An antibody Fv against ribosomal protein L7ae

The starting design was an antibody Fv that sat across a helix of 50S ribosomal protein L7ae from Eubacteriales, with its heavy chain (HC) toward one end and its light chain (LC) toward the other. All structures here, and the outcomes judged from their interfaces, were computed rather than measured.

Target: MLNKEKAASLLGLAMKAGQVVSGEFSAEKTIRSGKAHLVILSEDASENTRKKFTNMAVWYKVPVTEFLPKADLGRRIGKGERSVAAVTDKNLAEAIKKQLGIQTEA

Starting design: VH: QVQLVQSGAEVKKPGSSVKVSCKASGGTLDRVVVSWVRQAPGQGLEYLGEVAAHIGWTNYNKKFKGRVTITADKSTSTAYMELSSLRSEDTAVYYCARIEFTDPFGIHQTEYWGQGTMVTVSS VL: DVVMTQSPLSLPVTLGQPASISCRSSQSLVDSYGYSDLNWFQQRPGQSPRRLIYKASNRDSGVPDRFSGSGSGTDFTLKISRVEAEDVGVYYCMQNLFSPYTFGQGTKLEIK

A model of the two together, with the target as the first chain:
Amino acid sequence: MLNKEKAASLLGLAMKAGQVVSGEFSAEKTIRSGKAHLVILSEDASENTRKKFTNMAVWYKVPVTEFLPKADLGRRIGKGERSVAAVTDKNLAEAIKKQLGIQTEA
Amino acid sequence: QVQLVQSGAEVKKPGSSVKVSCKASGGTLDRVVVSWVRQAPGQGLEYLGEVAAHIGWTNYNKKFKGRVTITADKSTSTAYMELSSLRSEDTAVYYCARIEFTDPFGIHQTEYWGQGTMVTVSS
Amino acid sequence: DVVMTQSPLSLPVTLGQPASISCRSSQSLVDSYGYSDLNWFQQRPGQSPRRLIYKASNRDSGVPDRFSGSGSGTDFTLKISRVEAEDVGVYYCMQNLFSPYTFGQGTKLEIK
């Protein structure tokens, strides 16, 4: 069962804990450095952004999900509109994945 | 050299389901997207969707969402495609393939296709 | 969905002569890296498809140099400089930038 509101709340908590980066440049850098544990693409990201970050996530073995419109993704982390964010804490990433029904690994 | 080996041909009745397997032999599904493409007799190619097994990510052609389920088992390096509520127009050869490049550095990744699985839907 | 339009749909060619196949997409295929995400596949009779060209102009491994791809954005061409008997089959262009991936209708190449 998906609990999208709880997932969004956990994302806000992750941001308050300093465990979210957002925007294409910062997210890409974080994925490439091995610090990303979950990539969140907004549901209305452009096809170019979606393609870039899904491929990158597959290559670097980082779970990726499409979640929230741009406005809501930005609002939950205290920013303007955002197409992409990365969660950098493994435990918070796993908690968010669980609420979204994404496979979690030990 | 990785090969994609698919399950055998199937004959199905309308309204039933079919599940086709696609096993990576000689390698793994790590960093790989497995795509599913079908070809009705005498017709062109049509994309169904894809899976990245090691991160559990899927994408579906909206035309088939609701009837198609694509999954993978990392431990056996096997992808699956299940099509439900079969109709006669679903008669086709179903292919799995590695056609997507995921390498962010632009290094060439080898393309390969399974041998195809004929699914015949007849009343 | 992005519409991929091939021409011609039927291409009879004399052995040793050049062949050219056109593919047009309904949207630009230029990705975030500046590549055009356009592929060419060959399907010989009774076989699985085989990629010839990726990212508009790059020959895949093991593809003879008589095959070349060109174009960018929306207009693309596959050329065969000298058609050989083993080139008989159906050729498809495919875009893989936009979901769902879409194919052209196919061009059947036959020897006259």

Numbering runs sequentially along each chain, and antibody residues carry the prefix HC or LC. The heavy-chain loops surrounded target V58, W59 and K61, with CDR-H2 reaching the strand at target V64. The light chain covered the more polar stretch of target E47, N48, K51 and K52.

The first mutant combined HC I55->L, HC D103->N and LC S32->M, and computed binding went down sharply. Originally, HC I55 had rested against target V58 and K61 to P63, HC D103 had touched target W59, and the LC S32 backbone had hydrogen-bonded to target N48. The mutant could not be placed reliably, and no single replacement could be blamed. The starting design remained the template.

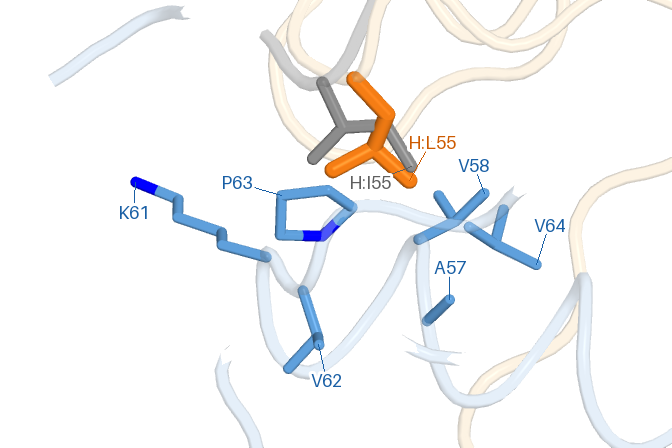
HC I55->L near target V58 and K61 to V64, with the old side chain in gray, the new one in orange and target residues in blue. Each close-up shows one of several predicted models, with close polar atoms joined by dashes; only those that persist from model to model count as bonds in the text.

LC S99->T left computed binding essentially unchanged. This CDR-L3 serine had only grazed target E47, whereas threonine hydrogen-bonded to target R50. Elsewhere, HC I55 slipped off target P63. An exposed hydrogen bond competes with water, which may explain the small return, and the replacement was not kept.

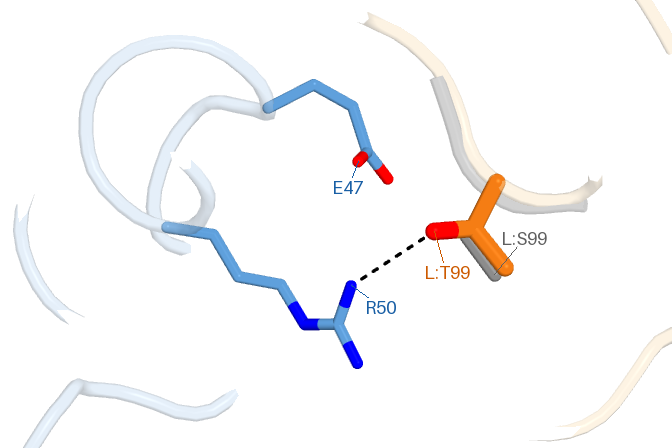
LC S99->T beside target E47 and R50.

With HC P104->T in CDR-H3, computed binding again held level. Proline had lain against the rings of target W59 and Y60, and threonine exchanged that packing for a hydrogen bond to target R32. Other contacts shifted too, including loss of the bond from HC E100 to target N55. Gains and losses apparently cancelled, and the template stayed.

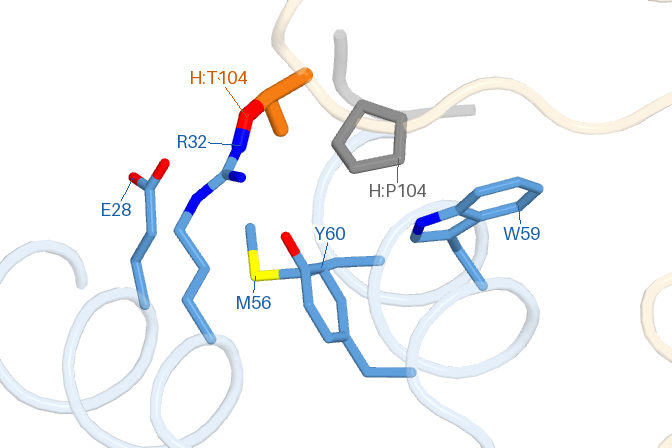
HC P104->T among target R32, W59 and Y60.

Computed binding fell steeply with HC R31->F, HC E100->L and HC D103->Y. In the template, HC R31 hydrogen-bonded to the backbone of target W59, HC D103 touched that tryptophan, and HC E100 paired with target K51 and N55. Phenylalanine and leucine side chains cannot make such polar bonds, but no trustworthy complex emerged to show which change mattered.

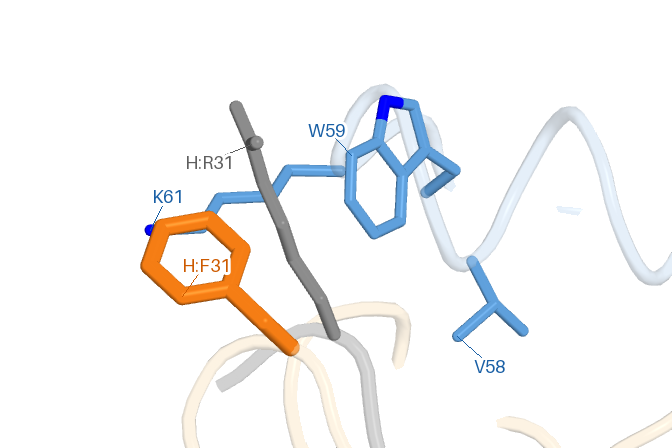
HC R31->F, laid onto the template's pose, with target V58, W59 and K61.

HC R31->W alone also sent computed binding far down. Removing this CDR-H1 arginine relieved a close approach of like charges with target K61, but sacrificed the hydrogen bond to target W59. Tryptophan settled against target V58, K61 and V62, while HC D30 lost its salt bridge to target K61 and HC V33 left target V58. The polar network around the arginine was probably worth more than the new aromatic packing.

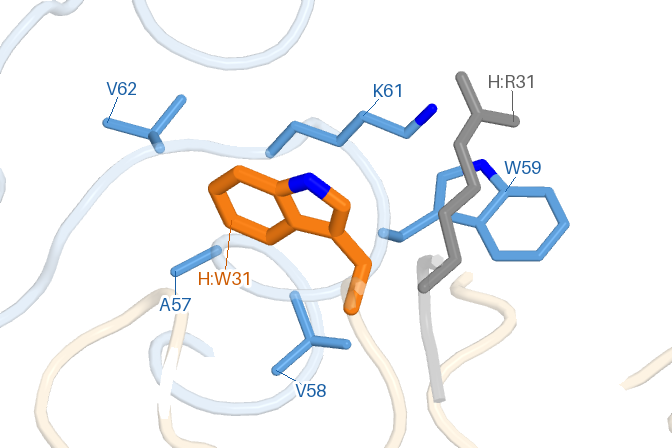
HC R31->W beside target V58, W59, K61 and V62.

The next mutant carried HC G56->N, HC T102->I and LC L97->K, and computed binding dropped a long way. HC N56 merely brushed the target's tail at Q103 to E105. HC I102 kept threonine's contacts with target V58 and W59 but lost target N55, as did HC E100. LC K97 traded packing against target K51 for a hydrogen bond to target N48, which lost its bond to LC S32. A looser hold on target N55 and added positive charge near the target's lysines were both plausible causes.

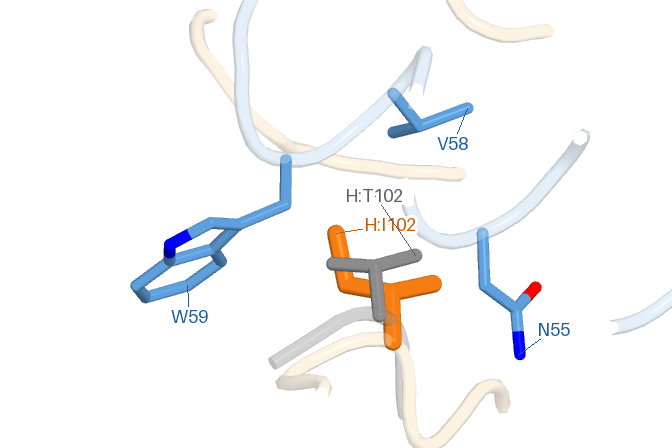
HC T102->I with target N55, V58 and W59.

Together, HC R31->Y, HC W57->N and HC F101->T drove computed binding down heavily. These positions had supplied, respectively, the bond to target W59, packing against target T54 and V64, and a backbone bond to target N55. With every heavy-chain CDR altered, the prediction found no dependable placement, leaving the new contacts unknown.

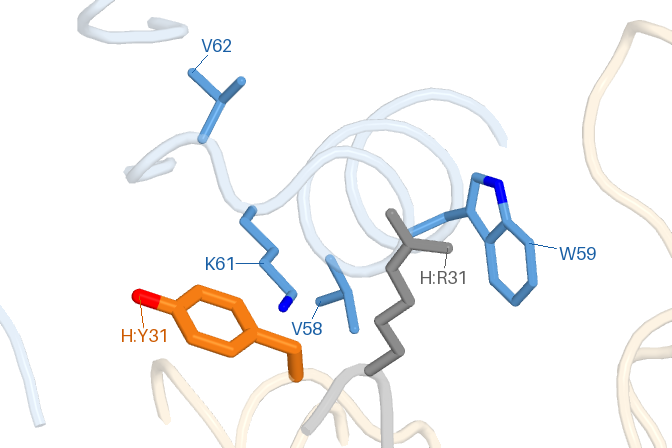
HC R31->Y near target V58, W59 and K61.

On its own, HC W57->Q brought computed binding down. The CDR-H2 tryptophan had spanned target T54 on the helix and V64 on the strand. Glutamine reached only the valine, and HC I55 lost touch with target V62. A broad ring seemed to cover this surface better than a slender polar side chain.

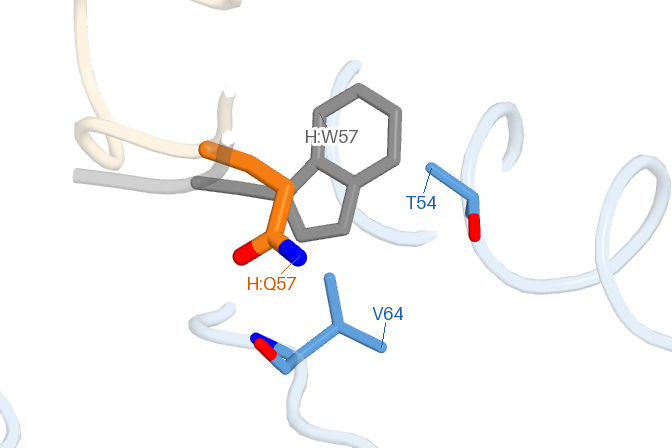
HC W57->Q with target T54 and V64.

With HC I55->V, HC G56->N and HC T102->L, computed binding went up, and this mutant became the template. HC V55 retained isoleucine's contacts and added target V64, through both packing and a hydrogen bond between the backbones. HC N56 also bonded to that backbone and leaned on target I102, while HC W57 gained target R50 and E66. HC L102 held target N55 and V58 but gave up W59. The smaller valine may have let CDR-H2 lie closer to the strand, although no replacement was tested alone. HC N56 had already appeared in a much poorer mutant without reaching the strand, so its role seemed to depend on the other replacements.

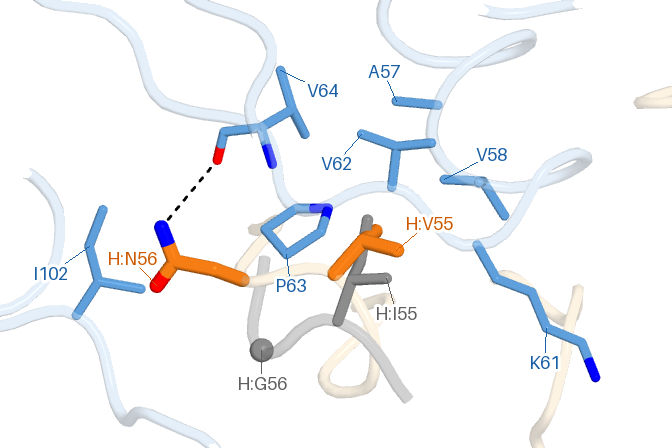
HC I55->V and HC G56->N with target V58, K61 to V64 and I102.

LC N96->D raised computed binding further and was carried into the template. Asparagine had made a backbone hydrogen bond to target K51, and the similarly shaped aspartate kept it while adding a salt bridge. HC E100 lost its own bridge to that lysine, suggesting that CDR-L3 offered a better place for the negative charge. CDR-H3 also readjusted: HC F101 now lay against target N55 and V58, and the HC P104 backbone bonded to target R32, although HC L102 left target N55.

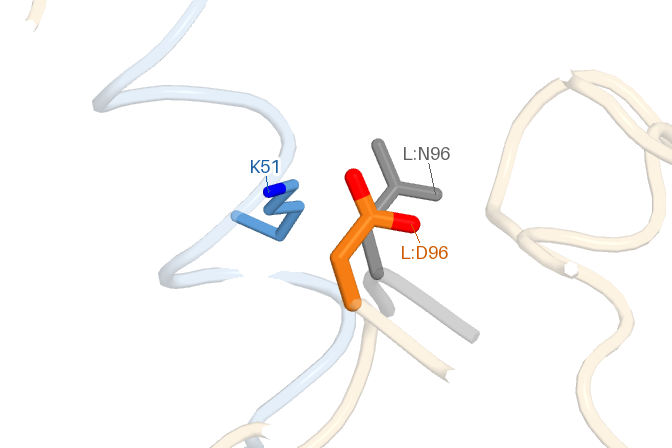
LC N96->D beside target K51.

Computed binding went down with HC D103->F. In this template the aspartate hardly met target W59, while phenylalanine made close contact with target M56 and W59. However, neighboring HC P104 lost target W59 and Y60 along with its bond to target R32. The new ring appeared to displace more useful contacts than it supplied.

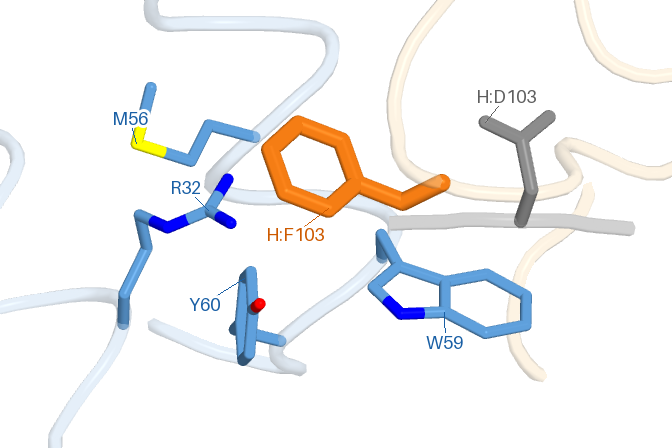
HC D103->F among target R32, M56, W59 and Y60.

LC S99->T, tried on the updated template, made no appreciable difference to computed binding. Threonine preserved the backbone bond that serine now made to target E47 and again added a hydrogen bond to target R50. As before, that bond brought no evident benefit, and serine stayed.

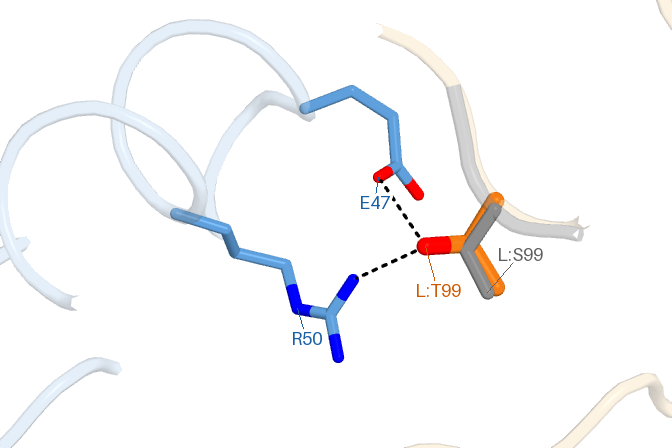
LC S99->T with target E47 and R50.

A mutant with HC R31->Y, HC F101->L and HC F105->Y lowered computed binding. HC Y31 still touched target W59 and K61 but lacked arginine's hydrogen bond, and HC L101 kept phenylalanine's partners, target N55 and V58. HC Y105 made a backbone bond to target N55 in place of packing against target R32, which also lost its bonds to HC P104 and LC Y33. The losses at either target W59 or R32 could have accounted for the decline.

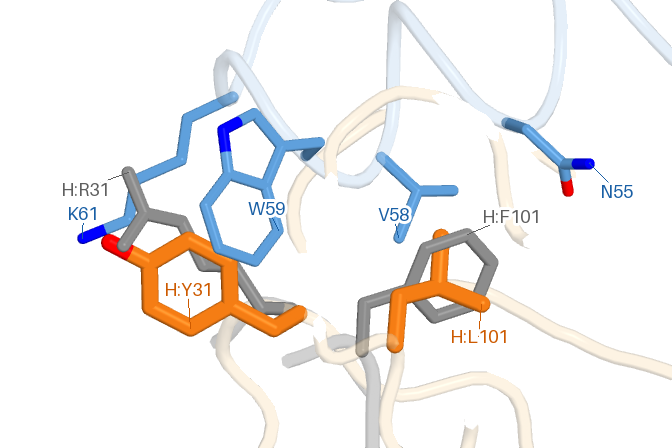
HC R31->Y and HC F101->L with target N55, V58, W59 and K61.

Combining HC V55->I, LC D37->Y and LC L97->K took computed binding far down. HC I55 kept valine's contacts, including the backbone bond to target V64, so that bond did not require valine, but HC N56 lost its own bond there. LC Y37 pressed against target K51, which the aspartate had only skirted. LC K97 gave up leucine's packing against target N48 and K51, and the bonds from LC S32 to target N48 and HC P104 to target R32 disappeared. Removing an acid and adding a base near target K51 was probably unfavorable, though the replacements were not separated.

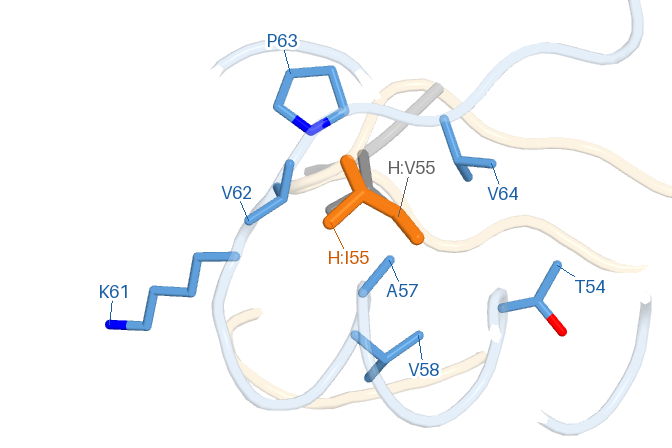
HC V55->I near target A57, V58 and K61 to V64.

The best design was therefore the template carrying HC I55->V, HC G56->N, HC T102->L and LC N96->D. Its computed binding was far above that of the start, and its interface was predicted with confidence.

Final design: VH: QVQLVQSGAEVKKPGSSVKVSCKASGGTLDRVVVSWVRQAPGQGLEYLGEVAAHVNWTNYNKKFKGRVTITADKSTSTAYMELSSLRSEDTAVYYCARIEFLDPFGIHQTEYWGQGTMVTVSS VL: DVVMTQSPLSLPVTLGQPASISCRSSQSLVDSYGYSDLNWFQQRPGQSPRRLIYKASNRDSGVPDRFSGSGSGTDFTLKISRVEAEDVGVYYCMQDLFSPYTFGQGTKLEIK

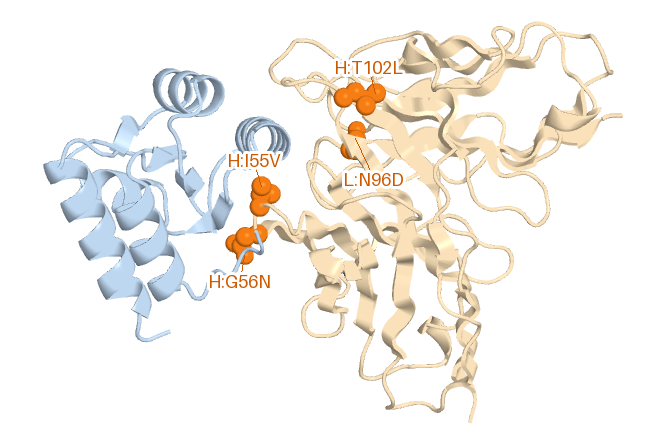
The whole final complex, with the target in pale blue, the binder in pale orange and side chains that differ from the start as orange spheres.

Overall, the predictions favored a binder that met the target's lysines with acids and covered the hydrophobic surface beside them. LC D96 opposite target K51 was the only gain traced to a single replacement, and HC D30 similarly paired with target K61. Along the strand at target V64, the preferred arrangement was a small hydrophobic HC V55, a hydrogen-bonding HC N56 and a broad aromatic HC W57, with the first two supported only as a set with HC L102. HC R31 supplied a bond to the backbone of target W59, HC F101 covered target N55 and V58, HC P104 lay against target W59 and Y60, and LC L97 gave nonpolar contact at target N48 and K51.

The predictions argued against shrinking HC W57 or placing a bulky ring at HC position 103. Every mutant with an aromatic at HC position 31 or lysine at LC position 97 also lost computed binding, although among those only the tryptophan was tested alone. Extra hydrogen bonds from threonine to the target's arginines earned nothing, and new aromatic packing did not pay when it disrupted the contacts next door.